# Mutations in a minibinder against a Streptomyces family I36 peptidase inhibitor

Target, peptidase inhibitor family I36 from Streptomyces: MRGHRLVQRLSATGAAVLATVAIGALSAPPAAAAPTDCQPGWFCLWDDSSYRGRFLGTPAQNVSNIGSHMNDLTTSYWNRTNQWITVYYDSGYRGCLFAIPPGGSDAAVDPHLNDRVTSFAVGQWC

Starting binder: MTLEELLKLYEENGYTVEVDKENGLITLISPDDPDDDVTVVVIGGNISESEFNFLKKKHERILAQ

Here is the predicted structure of the unmutated complex.
Amino acid sequence: MRGHRLVQRLSATGAAVLATVAIGALSAPPAAAAPTDCQPGWFCLWDDSSYRGRFLGTPAQNVSNIGSHMNDLTTSYWNRTNQWITVYYDSGYRGCLFAIPPGGSDAAVDPHLNDRVTSFAVGQWC
Amino acid sequence: MTLEELLKLYEENGYTVEVDKENGLITLISPDDPDDDVTVVVIGGNISESEFNFLKKKHERILAQ
């Protein structure tokens, strides 16, 4: 049997069983993020956990200030670009917080870093 | 459709539109549902094709063609 997502190729030899394979999303956040606003090739920020709430999304580019609507509110993110994105505490790429690898996501940013993002830039700057 | 025409359409549908020209931001604030709020980045005075296609899908009730 399969669900909507099927993982095969776990055992090759022996019995012809219709193996049930538990479909586990490794680091993927299947229900909360996948059908939502973050488009392929975009870097995305949300003000609530689990990719909900106010949304900012854009193709890879530097953003010197994410604006008062999103500033200091980021609680989840998803980097769907093929580049590193570094996020910063202050506008103008000042106060490096952390860098996000291509494909990186976090449904609940660490409390020490939560609600601190004001700017971001393409590249690994910290 | 020009960016000006797009923003006017949002305003006519009850959205609050905030433009931050210095940072290239357009924020579209829904009157009803904060999950419908969107900020997009506009470089050079126009939204990208991917941003426009996203808006058409997300806000189809006002952008359907």

All structures and effects on binding described here are computed predictions, not measurements.

## Strands 2 and 3

Trial 1 combines Val41Leu in binder strand 3 with Gly44Gln in the following loop, and computed binding goes up. Val41 rests against target Thr58, Gln61 and Val63, whereas the longer leucine meets target Pro59 and Gln61 in a shifted pose. Binder residue 44 makes no lasting contact before or after. Neither mutation can be credited alone, and both pass into the current lead.

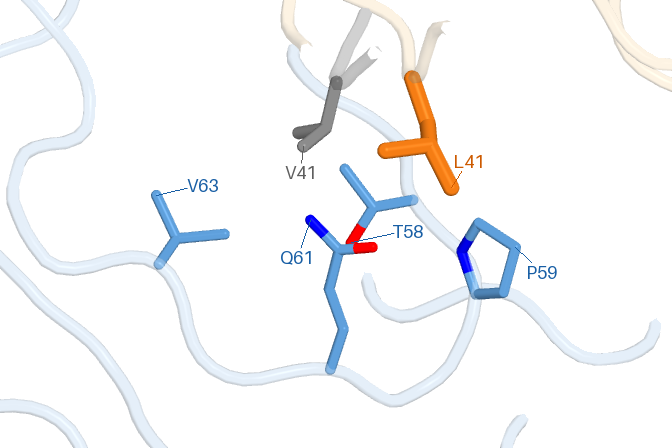
Val41Leu beside target Thr58, Pro59, Gln61 and Val63, with the old side chain in gray, the new one in orange and target residues in blue. Here and below, any dashes link polar atoms that lie close in one sampled model; the text counts only contacts that most of the models share.

In trial 2, Leu41Gln is predicted to diminish binding sharply. Leucine lies against target Pro59 and Gln61, but the glutamine variant cannot be placed reliably on the target. A polar amide is probably a poor substitute for hydrophobic surface here, and Leu41 stays.

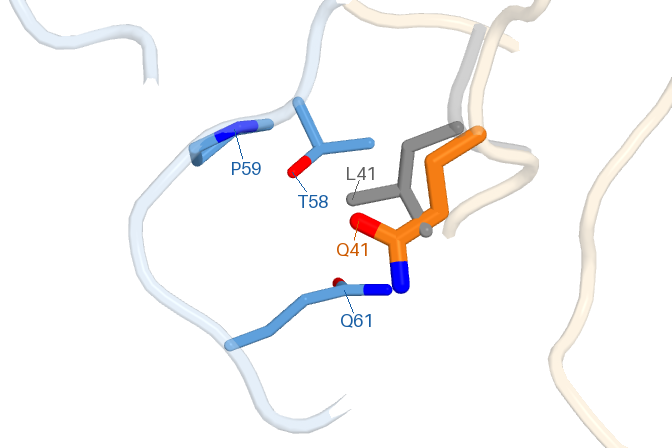
Leu41Gln, overlaid on the earlier pose, with target Thr58, Pro59 and Gln61.

Trial 3 places Ile29Asn in strand 2 and ranks lower than the current lead. Like isoleucine, asparagine touches target His69, and it adds a hydrogen bond to that residue. However, binder Asp37 loses its own hydrogen bond and packing with the same histidine, which may outweigh the gain. Ile29 is retained.

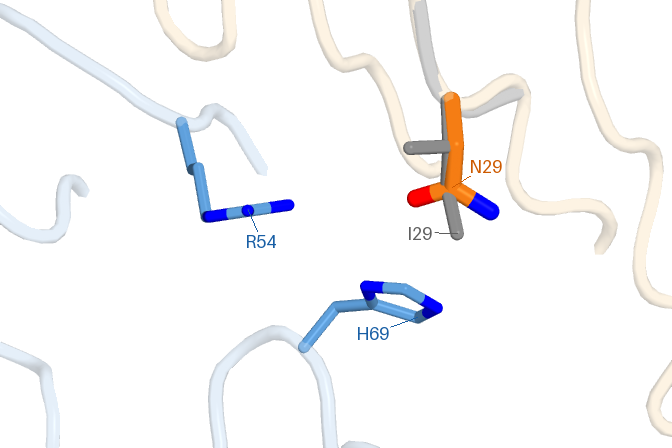
Ile29Asn with target Arg54 and His69.

## Helix 2 and the neighboring strands

With Lys58Arg in helix 2, the trial 4 design is expected to be a stronger binder, and it becomes the current lead. Arginine keeps lysine's salt bridge to target Asp37, though not its packing there. The pose shifts, bringing binder Glu18 into a hydrogen bond with target His69 and moving binder Asn23 from target Val63 and Ser64 to Asn65. The benefit may lie in this wider rearrangement.

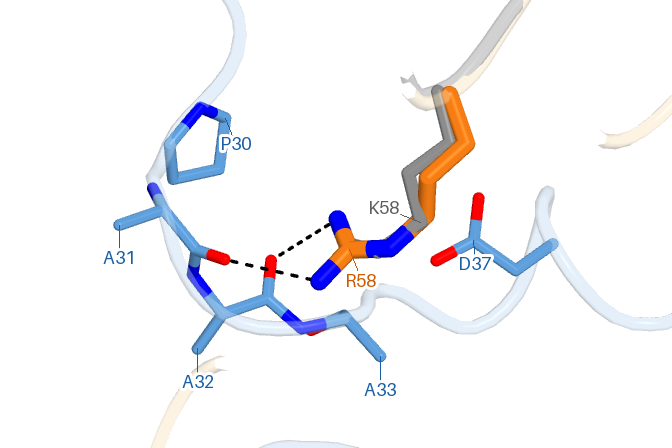
Lys58Arg with target Asp37 and Pro30 to Ala33, the old binder overlaid on the new pose.

Val42Pro, in strand 3, leaves computed binding about level in trial 5 and is not kept. Valine contacts target Thr58, Gln61 and Val63 and hydrogen-bonds to Gln61 through its backbone. Proline, which has no backbone NH, lacks that bond and sits against target Trp42, Thr58 and Pro59. The new packing seems to offset the loss.

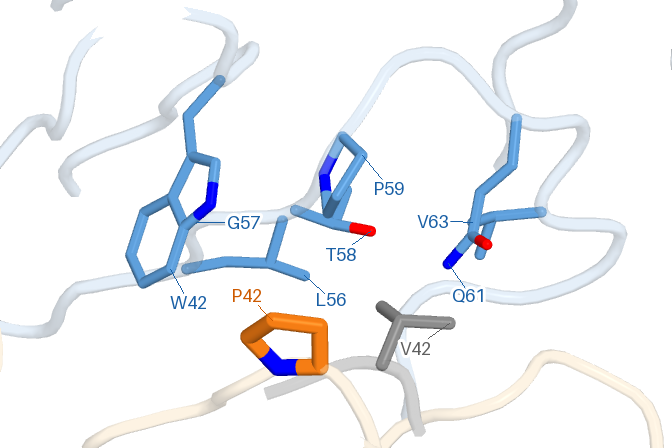
Val42Pro among target residues including Trp42, Thr58, Pro59, Gln61 and Val63.

Trial 6, Leu25Trp in strand 2, ranks about the same as the current lead. Leucine touches target Ile66, while the larger indole spreads across target Asn65, Ile66 and Gly67 and hydrogen-bonds to the Asn65 backbone. The pose also shifts, and losses elsewhere, including binder Asn23 against target Asn65, may cancel the extra contact.

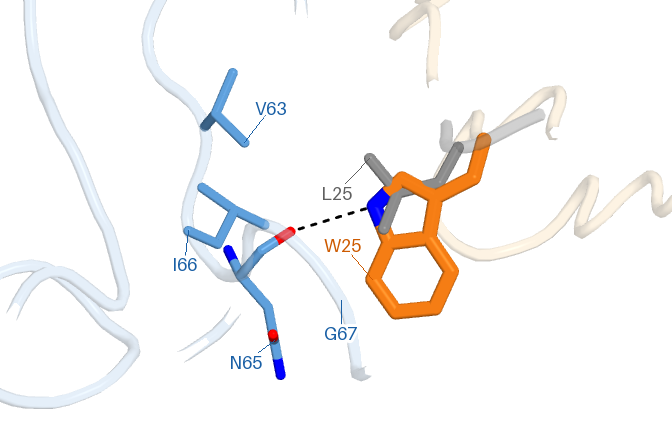
Leu25Trp with target Val63, Asn65, Ile66 and Gly67.

In trial 7, Leu25Gln is predicted to have little effect on binding. Glutamine trades leucine's contact with target Ile66 for a hydrogen bond to the backbone of target Asn65. Hydrophobic packing at this spot thus appears replaceable, although the current lead keeps Leu25.

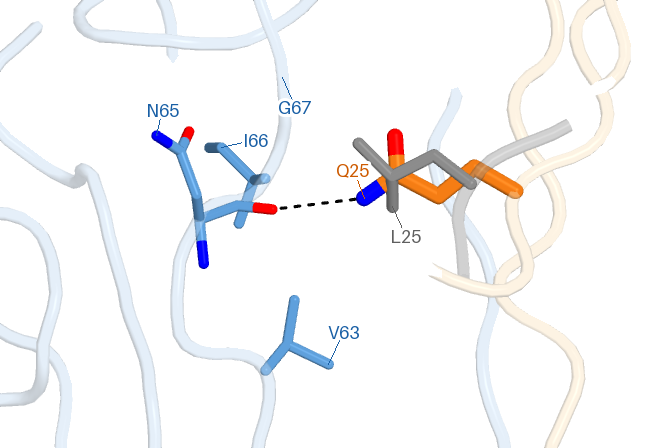
Leu25Gln beside target Val63, Asn65, Ile66 and Gly67.

## The loop before strand 3 and the face of helix 2

Trial 8 pairs the binder loop mutation Asp37Glu with Phe54Tyr in helix 2, and computed binding goes down. Binder Asp37 has no stable partner, whereas glutamate forms a salt bridge with target Arg54, a hydrogen bond with target His69 and a backbone pairing with target Phe55. Tyrosine preserves phenylalanine's packing against target Asp37, Gln39, Trp42 and Phe55 and adds a hydrogen bond to that aspartate. The pose shifts, and this trial alone cannot assign the loss to either mutation.

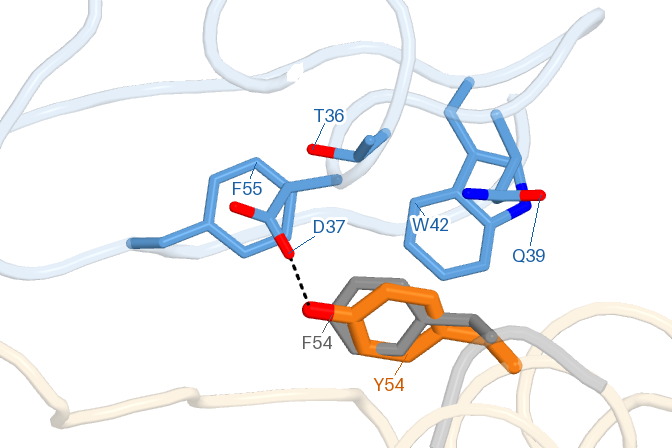
Phe54Tyr with target Thr36, Asp37, Gln39, Trp42 and Phe55.

Trial 9 tests Asp37Glu alone, and it too ranks lower, so this mutation suffices for a loss. The longer side chain makes the same new contacts, but in the shifted pose binder Asp35 and Val38 lose interactions with target Arg54, and binder Glu18 no longer lies against target His69. The salt bridge may come at the cost of a better overall fit. Neither variant is carried forward.

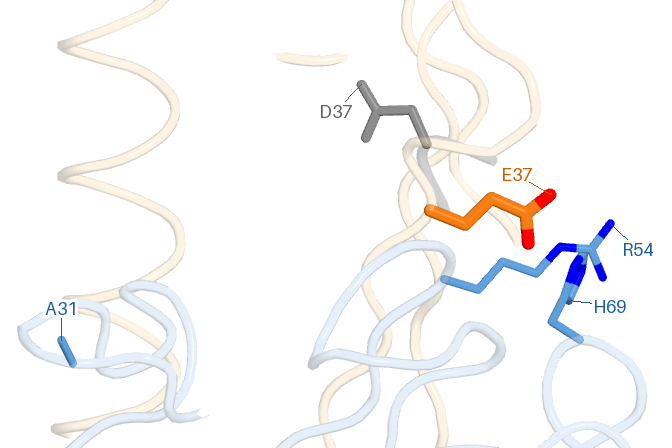
Asp37Glu with target Ala31, Arg54 and His69.

Carrying Glu51Arg and Lys57Ser in helix 2, the trial 10 design is expected to be a much weaker binder and is set aside. In the current lead, Glu51 leans on target Trp42, while Lys57 only grazes target Thr36 and Gln39. The variant yields no trustworthy pose. Reversing a charge beside the tryptophan is a plausible cause, but the mutations are not tested separately.

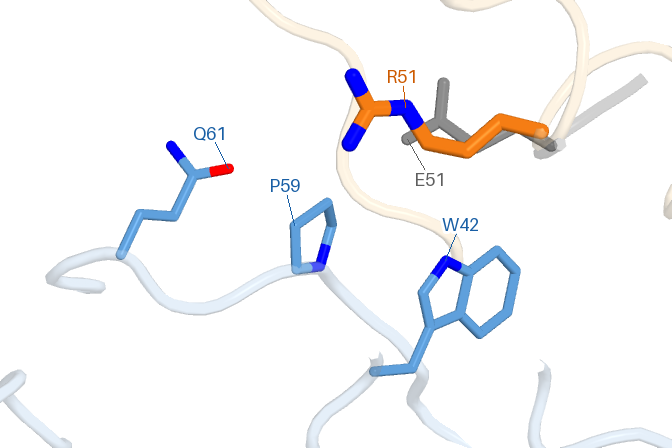
Glu51Arg with target Trp42, Pro59 and Gln61.

Phe54Leu leaves computed binding essentially unchanged in trial 11. Leucine covers the same target patch of Asp37, Gln39, Trp42 and Phe55, suggesting that nonpolar bulk matters here more than an aromatic ring. Phe54 remains.

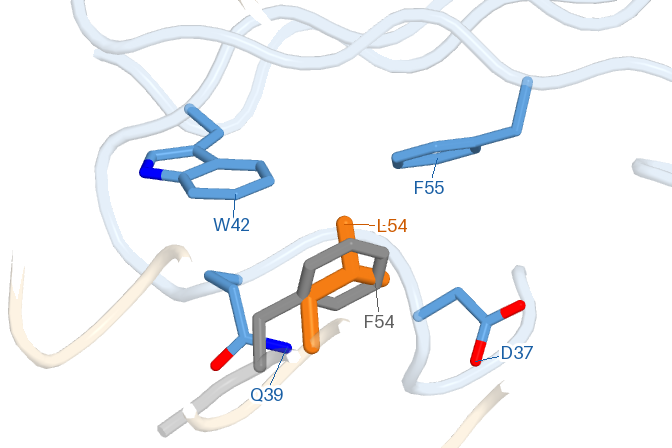
Phe54Leu with target Asp37, Gln39, Trp42 and Phe55.

## The loop after strand 3 and the start of strand 2

Trial 12 introduces Ile43Tyr in the loop after strand 3 and is predicted to boost binding. Neither side chain touches the target consistently, so the effect is probably indirect. Binder Gln44 gains a hydrogen bond to the backbone of target Asn62, and binder Ser48 settles against target Pro59. Binder Thr39 also takes over from Phe54 in contacting target Phe55. This variant becomes the current lead.

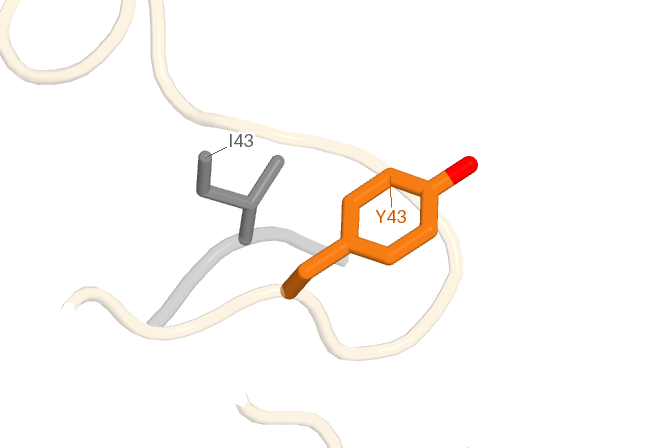
Ile43Tyr, with no target residue near enough to be drawn.

In trial 13, Leu25Tyr in strand 2 ranks far lower and is dropped. Tyrosine retains the contact with target Ile66 and extends to Gly67, while binder Asn23 leaves target Asn65 and binder Glu51 loses its hydrogen bond to target Thr58. Since tryptophan is tolerated here in an earlier lead, size alone is an unlikely cause, and the contacts do not fully explain the fall.

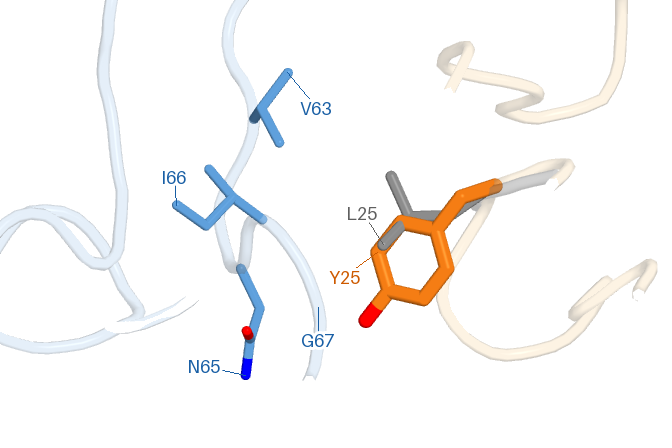
Leu25Tyr with target Val63, Asn65, Ile66 and Gly67.

## Helix 2, strand 3 and the loops between strands

Trial 14 joins Asn23Thr, in the loop before strand 2, with Phe54His in helix 2, and computed binding goes down steeply. Threonine only brushes target Asn65, where asparagine is well seated. Histidine keeps phenylalanine's contact with target Gln39 but not with Asp37 or Trp42. Either loss could contribute, and neither mutation is kept.

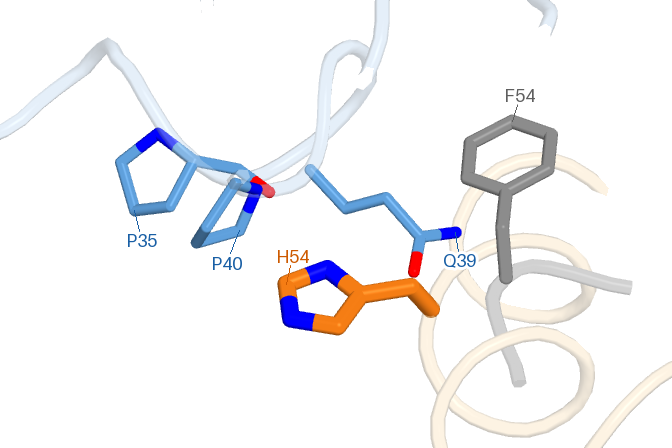
Phe54His with target Pro35, Gln39 and Pro40, the old binder overlaid on the new pose.

Phe54Tyr on its own, in trial 15, ranks level with the current lead and is not adopted. The ring still lies against target Asp37, Gln39 and Trp42 and gains a hydrogen bond to the aspartate. That bond may merely repay the cost of removing water from the polar groups.

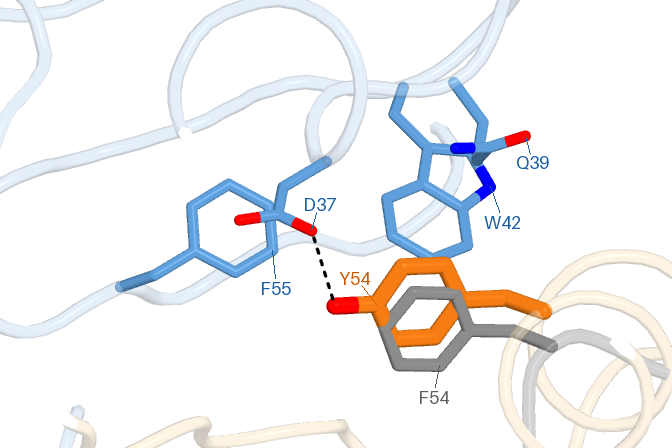
Phe54Tyr beside target Asp37, Gln39, Trp42 and Phe55.

Trial 16 combines the loop mutation Asp36Asn with Leu41Tyr in strand 3, with no appreciable change in predicted binding. Asparagine removes a negative charge near target Asp47 but loses the backbone hydrogen bonding to target Arg54. Tyrosine packs against target Trp42, as leucine does in the current lead. The effects may be small or may cancel, and neither mutation is retained.

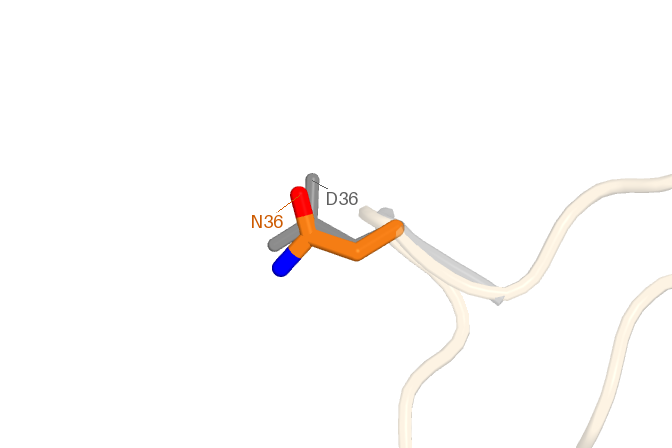
Asp36Asn, the old binder overlaid on the new pose, with no target residue near enough to be drawn.

In trial 17, Phe54His alone is predicted to diminish binding and is discarded. Histidine touches target Gln39 and Trp42 and hydrogen-bonds to Gln39, but lacks the packing against target Asp37 shared by phenylalanine, leucine and tyrosine. Its small, polar ring probably covers this patch less well. The milder loss than in trial 14 suggests that Asn23Thr adds to the penalty there.

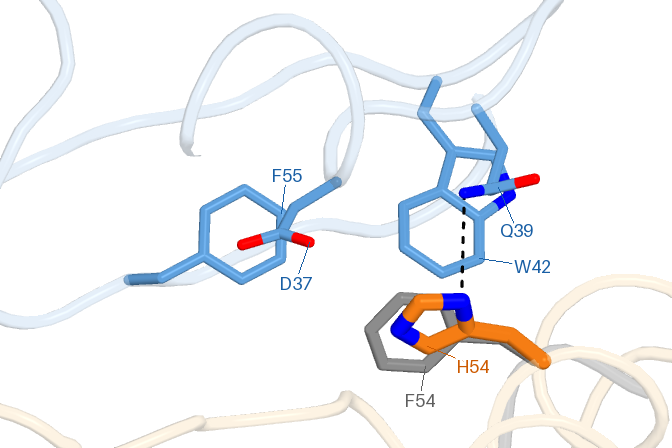
Phe54His with target Asp37, Gln39, Trp42 and Phe55.

Trial 18 makes the loop mutation Asn23His and ranks far lower, so Asn23 stays. Both side chains rest against target Asn65, and elsewhere binder Asp36 is no longer close to the like-charged target Asp47. These contacts do not account for the loss.

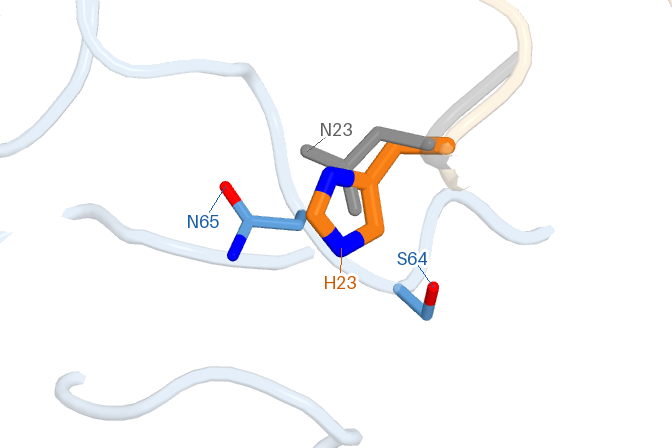
Asn23His with target Ser64 and Asn65.

## The interface as a whole

The best design comes from trial 12 and carries Val41Leu, Ile43Tyr, Gly44Gln and Lys58Arg. Its interface is predicted with confidence, and it is expected to be a much stronger binder than the starting design.

Final binder: MTLEELLKLYEENGYTVEVDKENGLITLISPDDPDDDVTVLVYQGNISESEFNFLKKRHERILAQ

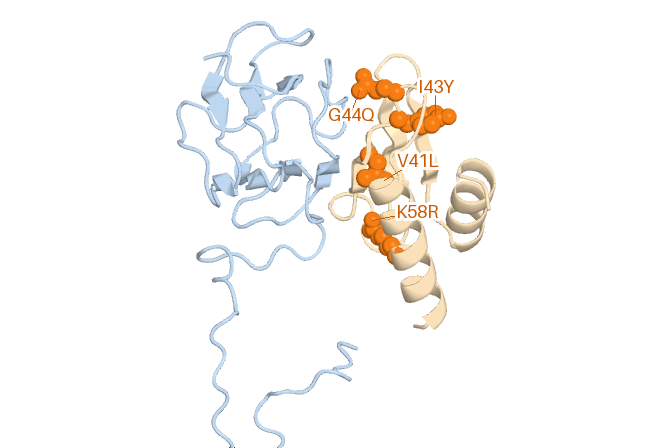
The final complex, with the target in pale blue, the binder in pale orange and side chains that differ from the start as orange spheres.

The predictions favor a binder whose Asp36, Val38 and Val40 pair through the backbone with target Arg54, Phe55 and Gly57. Around this pairing, binder Leu41, Ser50 and Glu51 meet target Trp42, binder Glu18 and Thr27 meet target His69, and binder Val42 and Gln44 meet target Gln61. Binder positions 41 and 54 prefer ample nonpolar surface: leucine or possibly tyrosine at 41, and phenylalanine, leucine or tyrosine at 54. Asparagine is favored at 23 and isoleucine at 29, as are tyrosine at 43 and arginine at 58, which may both act indirectly.

The predictions disfavor glutamine at binder position 41, histidine at 23 or 54, tyrosine at 25, asparagine at 29, glutamate at 37, the Glu51Arg and Lys57Ser pair, and probably threonine at 23. An added hydrogen bond or salt bridge at the mutated residue repeatedly brings no computed gain, so preserving nonpolar packing and the fit of the whole interface appears to matter more.